# A nanobody against a heavy metal transport/detoxification protein

The surface this nanobody covers runs from a cysteine-bearing loop and the start of one helix to the acidic end of another helix and the loop and strand that follow. It belongs to a heavy metal transport/detoxification protein from Alphaproteobacteria.

Target sequence: MTTQTYRVEGMTCDGCAKAVRRALGTRLPEAEIEIDRPAGLVTIAGAHDEAVVREAIDDAGYDFGGKAA

Starting nanobody: QVQLQESGGGLVQPGSSLRLSCAASGFKFDKRAMHWVRQAPGKGPEWVSSISRSGGTTNYATSVKGRFSISRDNPSKTLYLQMNSLRPEDSAVYYCAAGPGDHTAGSLSLIRYRGQGTQVTVSS

Co-folded model of the target and the binder:
């Protein structure tokens, strides 16, 4: 099982985490997604392609910051 | 690099109209809600208006509803604010702002990027 945390900047609002979760869930329906909005971190458990994560974040109107850890 | 450049401010008399423009670059303009925020001297910032990424949803502060009209042109990456029936209390620096996401609920937490501002002064 693969787990990767990414930096996602711009989640400045209460609804931001929900919007990001929905955008990622649409592109990665089999993955588990954990969001730490204050820290700007998104953790994805499950097989995925970083490029798909970047595209989902960018298209949702947020700033993808690459791998965190 | 994200840039938001406001223009169209000036000194006008009460009852006049002005149209503000904001040229945007360095981000996906058509993926974000856009906002106008203003700040009068000695006061905190005040949300004025928001528009969804498509332009299909608009929202206004009660103090400007019916007098101001927000619009956008996605091909030219430009945001507009038409200000009619201007009052002395509308005097402020007006900032163009880009949201995170497509949220238009009228909150300063919806500001991800902000421009340098353009001065609007309404005085007899």
């Amino acid at each position: 099982m693969t787990t990767q945390t990414y930096r996602v900047e711009g989640m400045t609002c209460d609804g931001c985490a929900k919007a990001v979760r929905r955008a990622l869930g649409t592109r990665l329906p089999e993955a588990e997604i954990e969001i730490d909005r204050p820290a700007g971190l998104v953790t994805i458990a499950g097989a995925h392609d970083e490029a798909v994560v970047r595209e989902a974040i960018d298209d949702a109107g947020y700033d993808f910051g690459g791998k965190a850890a | 690099q994200v840039q938001l450049q406001e223009s169209g401010g000036g000194l006008v008399q009460p009852g006049s109209s002005l149209r503000l423009s904001c040229a945007a670059s360095g981000f996906k303009f058509d993926k974000r809600a856009m906002h106008w925020v203003r700040q009068a001297p000695g006061k905190g910032p005040e949300w004025v208006s928001s528009i969804s990424r498509s332009g299909g949803t608009t929202n206004y502060a009660t103090s400007v509803k019916g007098r101001f009209s927000i619009s956008r042109d996605n091909p030219s990456k430009t945001l507009y604010l038409q200000m009619n029936s201007l009052r002395p209390e509308d005097s402020a620096v007006y900032y163009c702002a880009a949201g995170p996401g497509d949220h238009t609920a009228g909150s300063l937490s919806l500001i991800r990027y902000r421009g340098q501002g353009t001065q609007v002064t309404v005085s007899s």

All structures and binding effects here are computed estimates, and none has been checked by experiment. Residues are numbered sequentially along each chain, without an antibody numbering scheme. Each mutant is built on, and compared with, the current lead, meaning the best design so far.

## Around the target's acidic residues

Problem: What does p.Lys28Tyr, in the nanobody's first binding loop (CDR1), do to the starting design?

Solution: Predicted affinity is about the same, and the mutation is not kept. Tyrosine rests against target Asp58 as lysine does, but gives up the salt bridge to Asp59. Binder Lys31 takes over that bridge, which may compensate, while binder Arg53 loses its hydrogen bond to the target's Ala60 backbone.

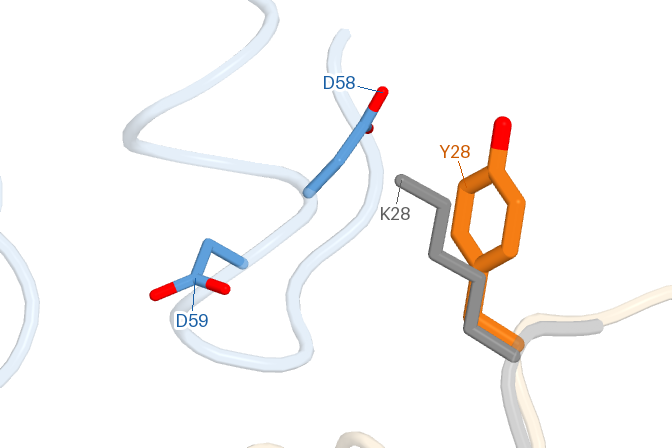
The p.Lys28Tyr site beside Asp58 and Asp59, with the old side chain gray, the new one orange and target residues blue. Only one of the repeated predictions is pictured each time, with dashes for its possible hydrogen bonds; the text counts only contacts that most of the models share.

Problem: How does p.Arg32Gln, also in CDR1, fare?

Solution: It is a far poorer predicted binder. Arg32 lies against target Gly61, hydrogen-bonds to its backbone and forms a salt bridge with Asp63. Glutamine is shorter and neutral, so it probably cannot do all this, and the mutant has no reliable modelled placement.

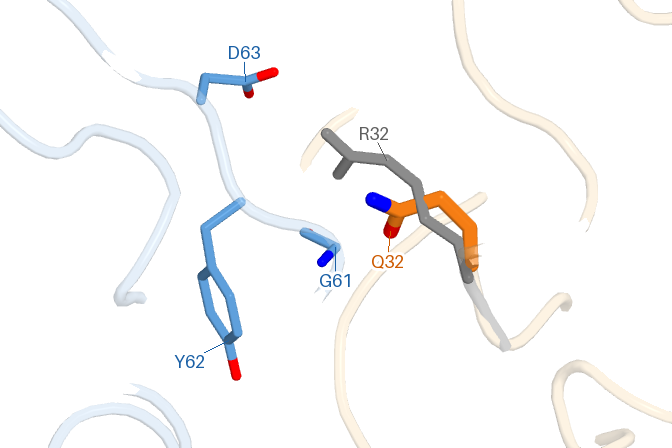
The p.Arg32Gln mutant laid onto the earlier pose, near target Gly61, Tyr62 and Asp63.

Problem: What follows from p.Arg112Asn in CDR3?

Solution: Predicted affinity is higher, and this mutant becomes the current lead. Arg112 forms salt bridges with target Glu9 and Asp63, whereas Asn112 sits against Gly10 and hydrogen-bonds to its backbone. A short amide may cost less to hold in place than a long, flexible arginine.

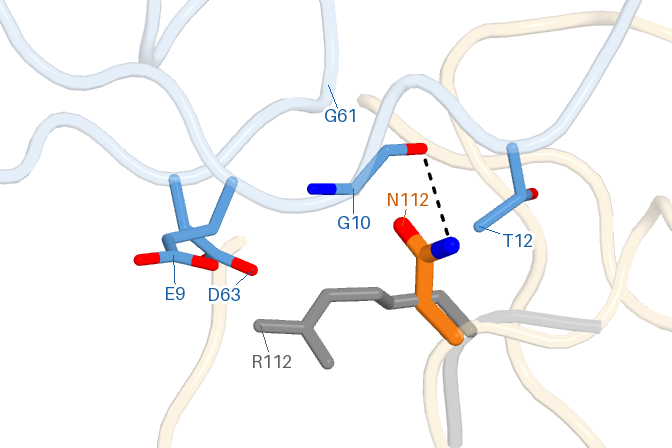
The p.Arg112Asn site with target Glu9, Gly10 and Asp63.

Problem: With Asn112 carried forward, what is the effect of p.Arg32Gly in CDR1?

Solution: The modelled interaction gets much weaker. Glycine has no side chain to cover target Gly61 or pair with Asp63, and it may also loosen the loop. No trustworthy complex emerges.

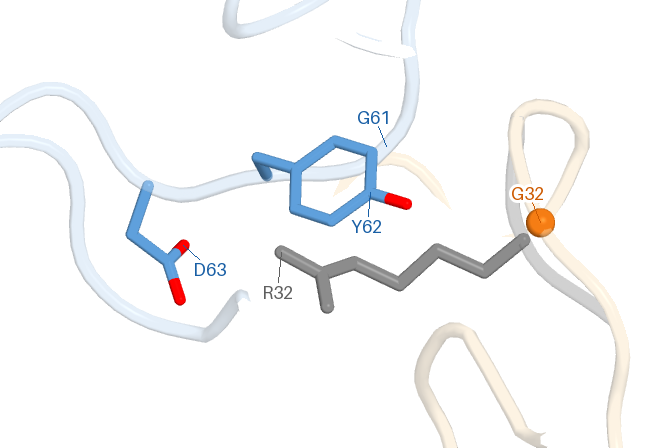
The p.Arg32Gly mutant superimposed on the earlier pose, with target Gly61, Tyr62 and Asp63.

## The target's exposed backbone and cysteines

Problem: In CDR2, how does p.Arg53Ser compare with the current lead?

Solution: It comes out far behind in the prediction. Arg53 hydrogen-bonds to the backbone of target Ala60, at a helix end where exposed carbonyls generally welcome positive charge. Serine, probably too short to reach, makes no lasting contact, and the nanobody docks differently.

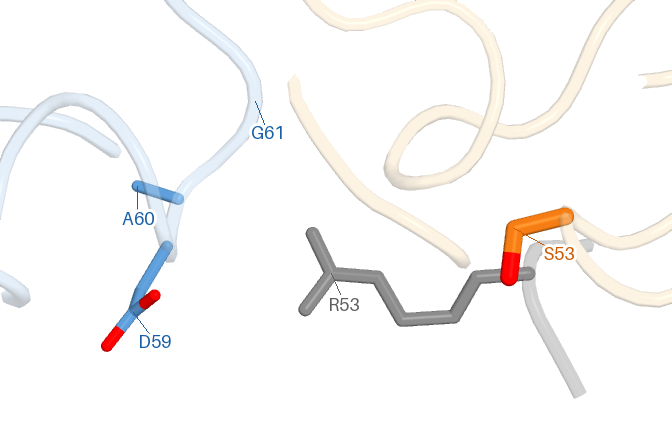
The p.Arg53Ser site with target Asp59, Ala60 and Gly61.

Problem: What happens with p.Arg32Thr in CDR1?

Solution: Predicted affinity is much lower, and the binding geometry is uncertain. Threonine can form hydrogen bonds, but like glutamine and glycine it lacks the length and charge that seem necessary to engage target Gly61 and Asp63 together.

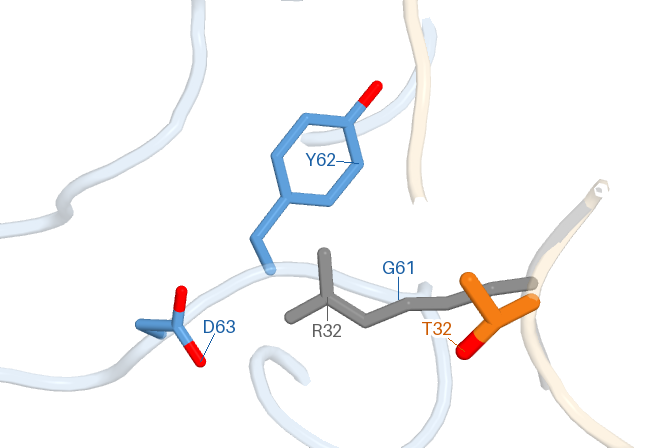
The p.Arg32Thr mutant placed on the earlier pose, beside target Gly61, Tyr62 and Asp63.

Problem: How does the design respond to p.Leu110Phe in CDR3?

Solution: It is predicted to bind more weakly. Leucine and phenylalanine both touch target Cys13, so the contacts alone do not explain the difference. A rigid ring may fit there less comfortably.

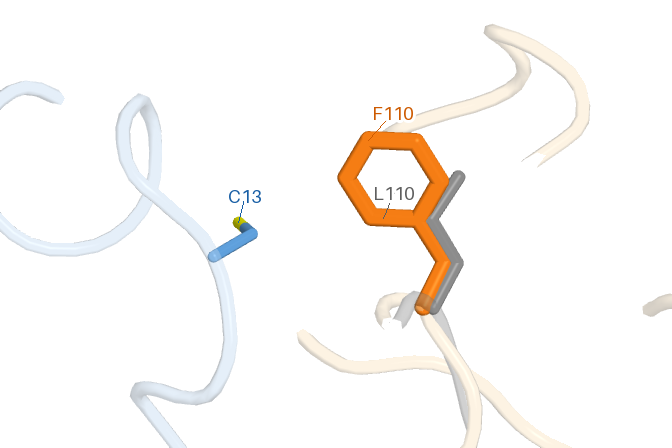
The p.Leu110Phe site next to target Cys13.

Problem: Where does p.Arg53Ile, in CDR2, leave the design?

Solution: It falls far behind in the prediction, with no dependable docking. Isoleucine's hydrocarbon side chain cannot replace arginine's hydrogen bond to the target's Ala60 backbone. Like serine, it also removes reach and positive charge, either of which could matter.

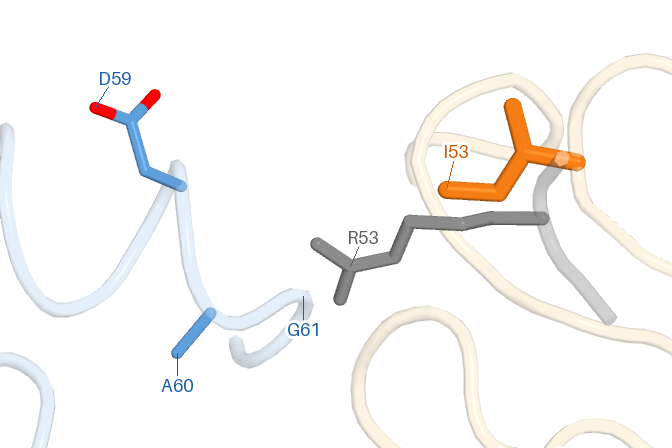
The p.Arg53Ile site alongside target Asp59, Ala60 and Gly61.

Problem: What does p.His103Tyr do in CDR3?

Solution: It makes a much poorer predicted binder. His103 nestles against target Cys13 and Gly15 and hydrogen-bonds to Tyr62. The larger tyrosine may not fit that arrangement, although the modelled complex is too uncertain to show this.

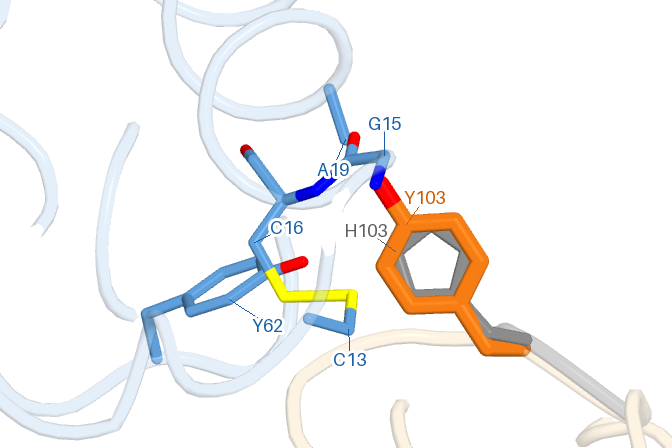
The p.His103Tyr mutant laid onto the earlier pose, among target Cys13, Gly15, Cys16 and Tyr62.

## Facing the target's aspartates

Problem: What is the result of p.Lys31Val in CDR1?

Solution: The mutant is predicted to bind more tightly and becomes the current lead. Lys31 leans on target Asp59 without a salt bridge, and valine keeps that contact, perhaps more economically because it is compact and less flexible. Binder Arg53 loses its hydrogen bond to target Ala60, so the contacts offer no clear reason for the gain.

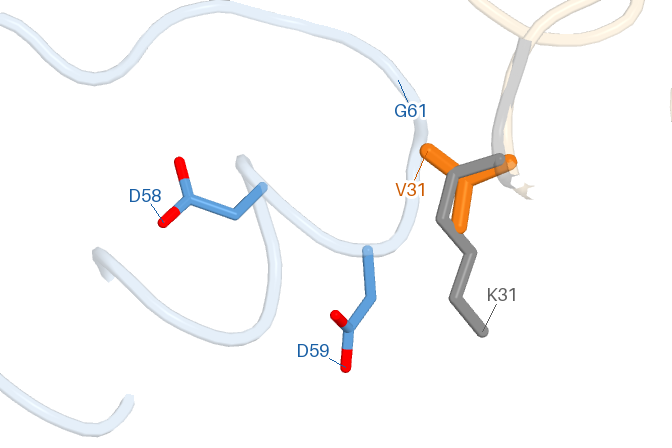
The p.Lys31Val site with target Asp58, Asp59 and Gly61.

Problem: With Val31 and Asn112 in place, how does p.Lys28Leu in CDR1 fare?

Solution: Predicted affinity is far lower, and no convincing placement is found. Lys28 contacts target Asp58 and forms a salt bridge with Asp59, which leucine cannot do. Tyrosine is tolerated here when binder Lys31 can take over the bridge, and Val31 offers no such backup. That explanation is tentative, since both the substitution and its background differ.

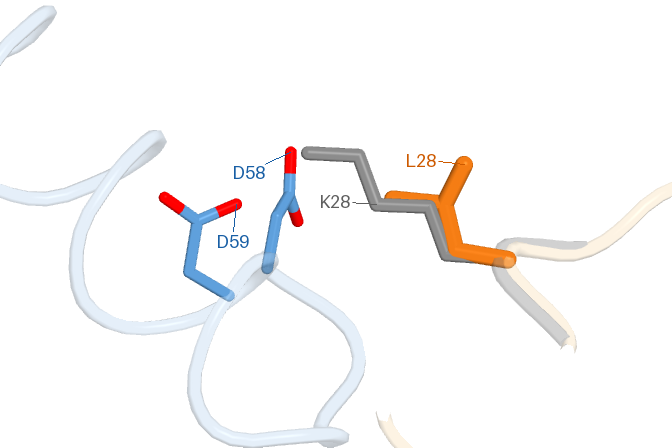
The p.Lys28Leu mutant superimposed on the earlier pose, near target Asp58 and Asp59.

Problem: What comes of p.Tyr113Ser in CDR3?

Solution: The modelled interaction weakens sharply, leaving the docking in doubt. Tyr113 hydrogen-bonds to target Asp63. Serine also carries a hydroxyl, but without the ring it probably cannot deliver that group to the carboxylate.

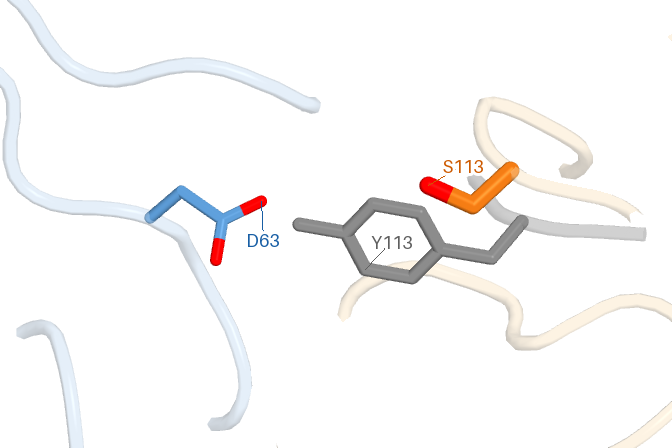
The p.Tyr113Ser site with target Asp63.

## CDR3 over the cysteine region

Problem: How does p.Leu110Phe behave now that the current lead carries Val31?

Solution: It is predicted to bind much more weakly. Phenylalanine still meets target Cys13, but binder Asn112 no longer rests against target Gly10, and binder Val31 gains contact with target Gly61. These changes suggest that the bulkier ring nudges the nanobody out of position.

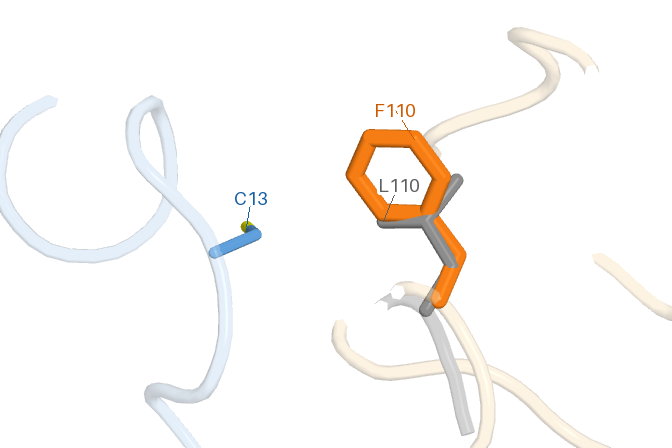
A close-up of p.Leu110Phe and target Cys13.

Problem: What does the prediction make of p.His103Pro?

Solution: The mutant comes out far behind, without a credible bound arrangement. Proline cannot reproduce histidine's hydrogen bond to target Tyr62, and its constrained backbone may reshape the loop beside Cys13 and Gly15.

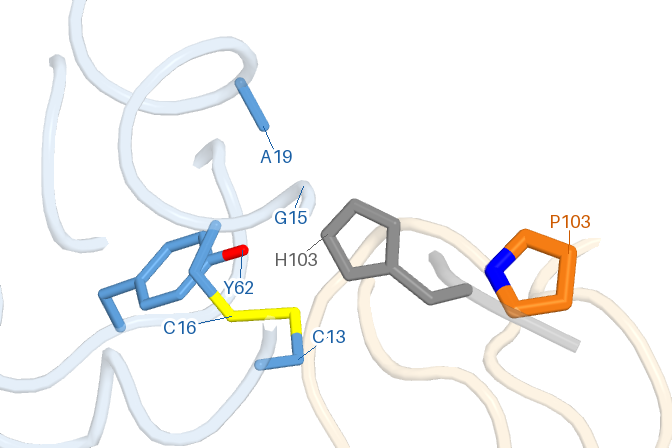
The p.His103Pro mutant placed on the earlier pose, with target Cys13, Gly15, Cys16 and Tyr62.

Problem: And what of p.His103Ala?

Solution: Predicted affinity is lower. Histidine's contacts with target Cys13, Gly15 and Tyr62 disappear, alanine makes no consistent replacement, and binder Asn112 stops packing against target Gly10. The penalty is milder than with tyrosine or proline, perhaps because alanine leaves a gap without crowding or kinking the loop.

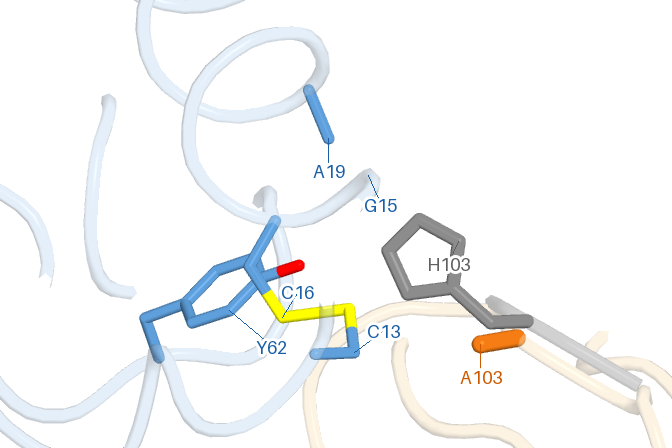
The p.His103Ala site among target Cys13, Gly15, Cys16 and Tyr62.

Problem: How does p.Pro100Trp affect the design?

Solution: It yields a far poorer predicted binder. Pro100 sits against target Cys16 and Tyr62, whereas tryptophan spreads across Glu9, Gly10, Tyr62 and Asp63. Binder His103 picks up target Cys16, but binder Leu110 leaves Cys13, and binder Arg32 and Asn112 lose their hydrogen bonds to the target backbone at Gly61 and Gly10. The large ring appears to gain its contacts by displacing other parts of the interface.

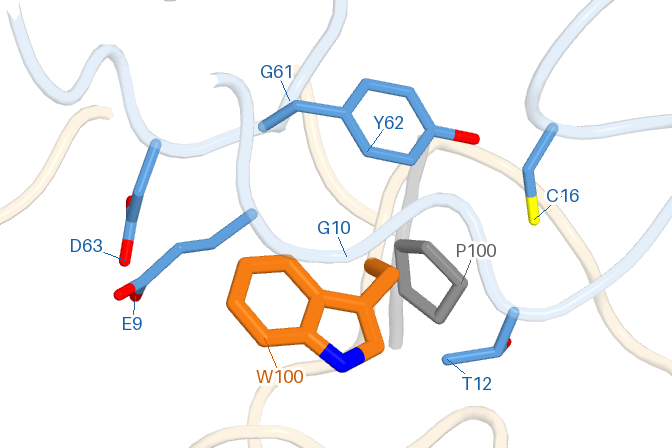
The p.Pro100Trp site with target Glu9, Gly10, Cys16, Tyr62 and Asp63.

## The whole interface

The best design overall is p.Lys31Val/p.Arg112Asn. Its predicted affinity is higher than the starting nanobody's, and its interface is modelled with confidence.

Final nanobody: QVQLQESGGGLVQPGSSLRLSCAASGFKFDVRAMHWVRQAPGKGPEWVSSISRSGGTTNYATSVKGRFSISRDNPSKTLYLQMNSLRPEDSAVYYCAAGPGDHTAGSLSLINYRGQGTQVTVSS

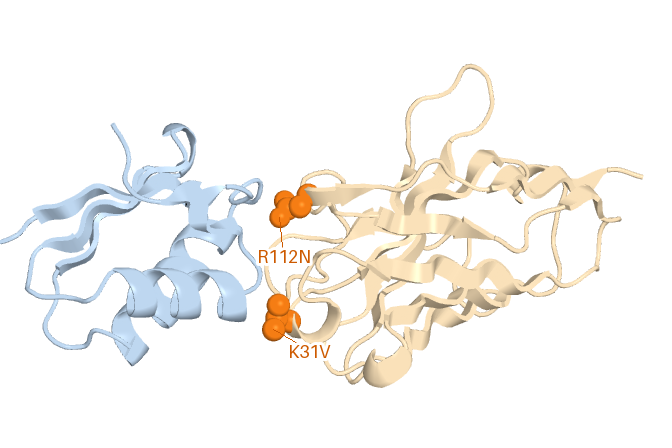
The final complex, with the target pale blue, the binder pale orange and the side chains from p.Lys31Val/p.Arg112Asn as orange spheres.

Along the target's acidic edge, the predictions favor long, positive binder side chains at specific places: Lys28 facing Asp59, and Arg32 spanning Gly61 and Asp63. Binder Tyr113 adds a far-reaching hydroxyl for target Asp63. Charge is not preferred everywhere, since compact valine does better at binder position 31, as does asparagine at 112, where it bonds to the target's Gly10 backbone. Binder Arg53 is favored over serine and isoleucine, though it has no steady contact in the final design and its role remains unclear.

Over the target's cysteines, the predictions favor a close fit from moderately sized binder residues: Pro100 against Cys16 and Tyr62, His103 hydrogen-bonded to Tyr62, and Leu110 against Cys13. The backbones of binder Gly101 and Ser109 also bond to target Gly61 and Thr12, respectively, although no mutant tests them. The changes to avoid are larger aromatic rings at binder positions 100, 103 and 110, shorter side chains at 32, 53, 103 and 113, and probably the loss of positive charge from both 28 and 31.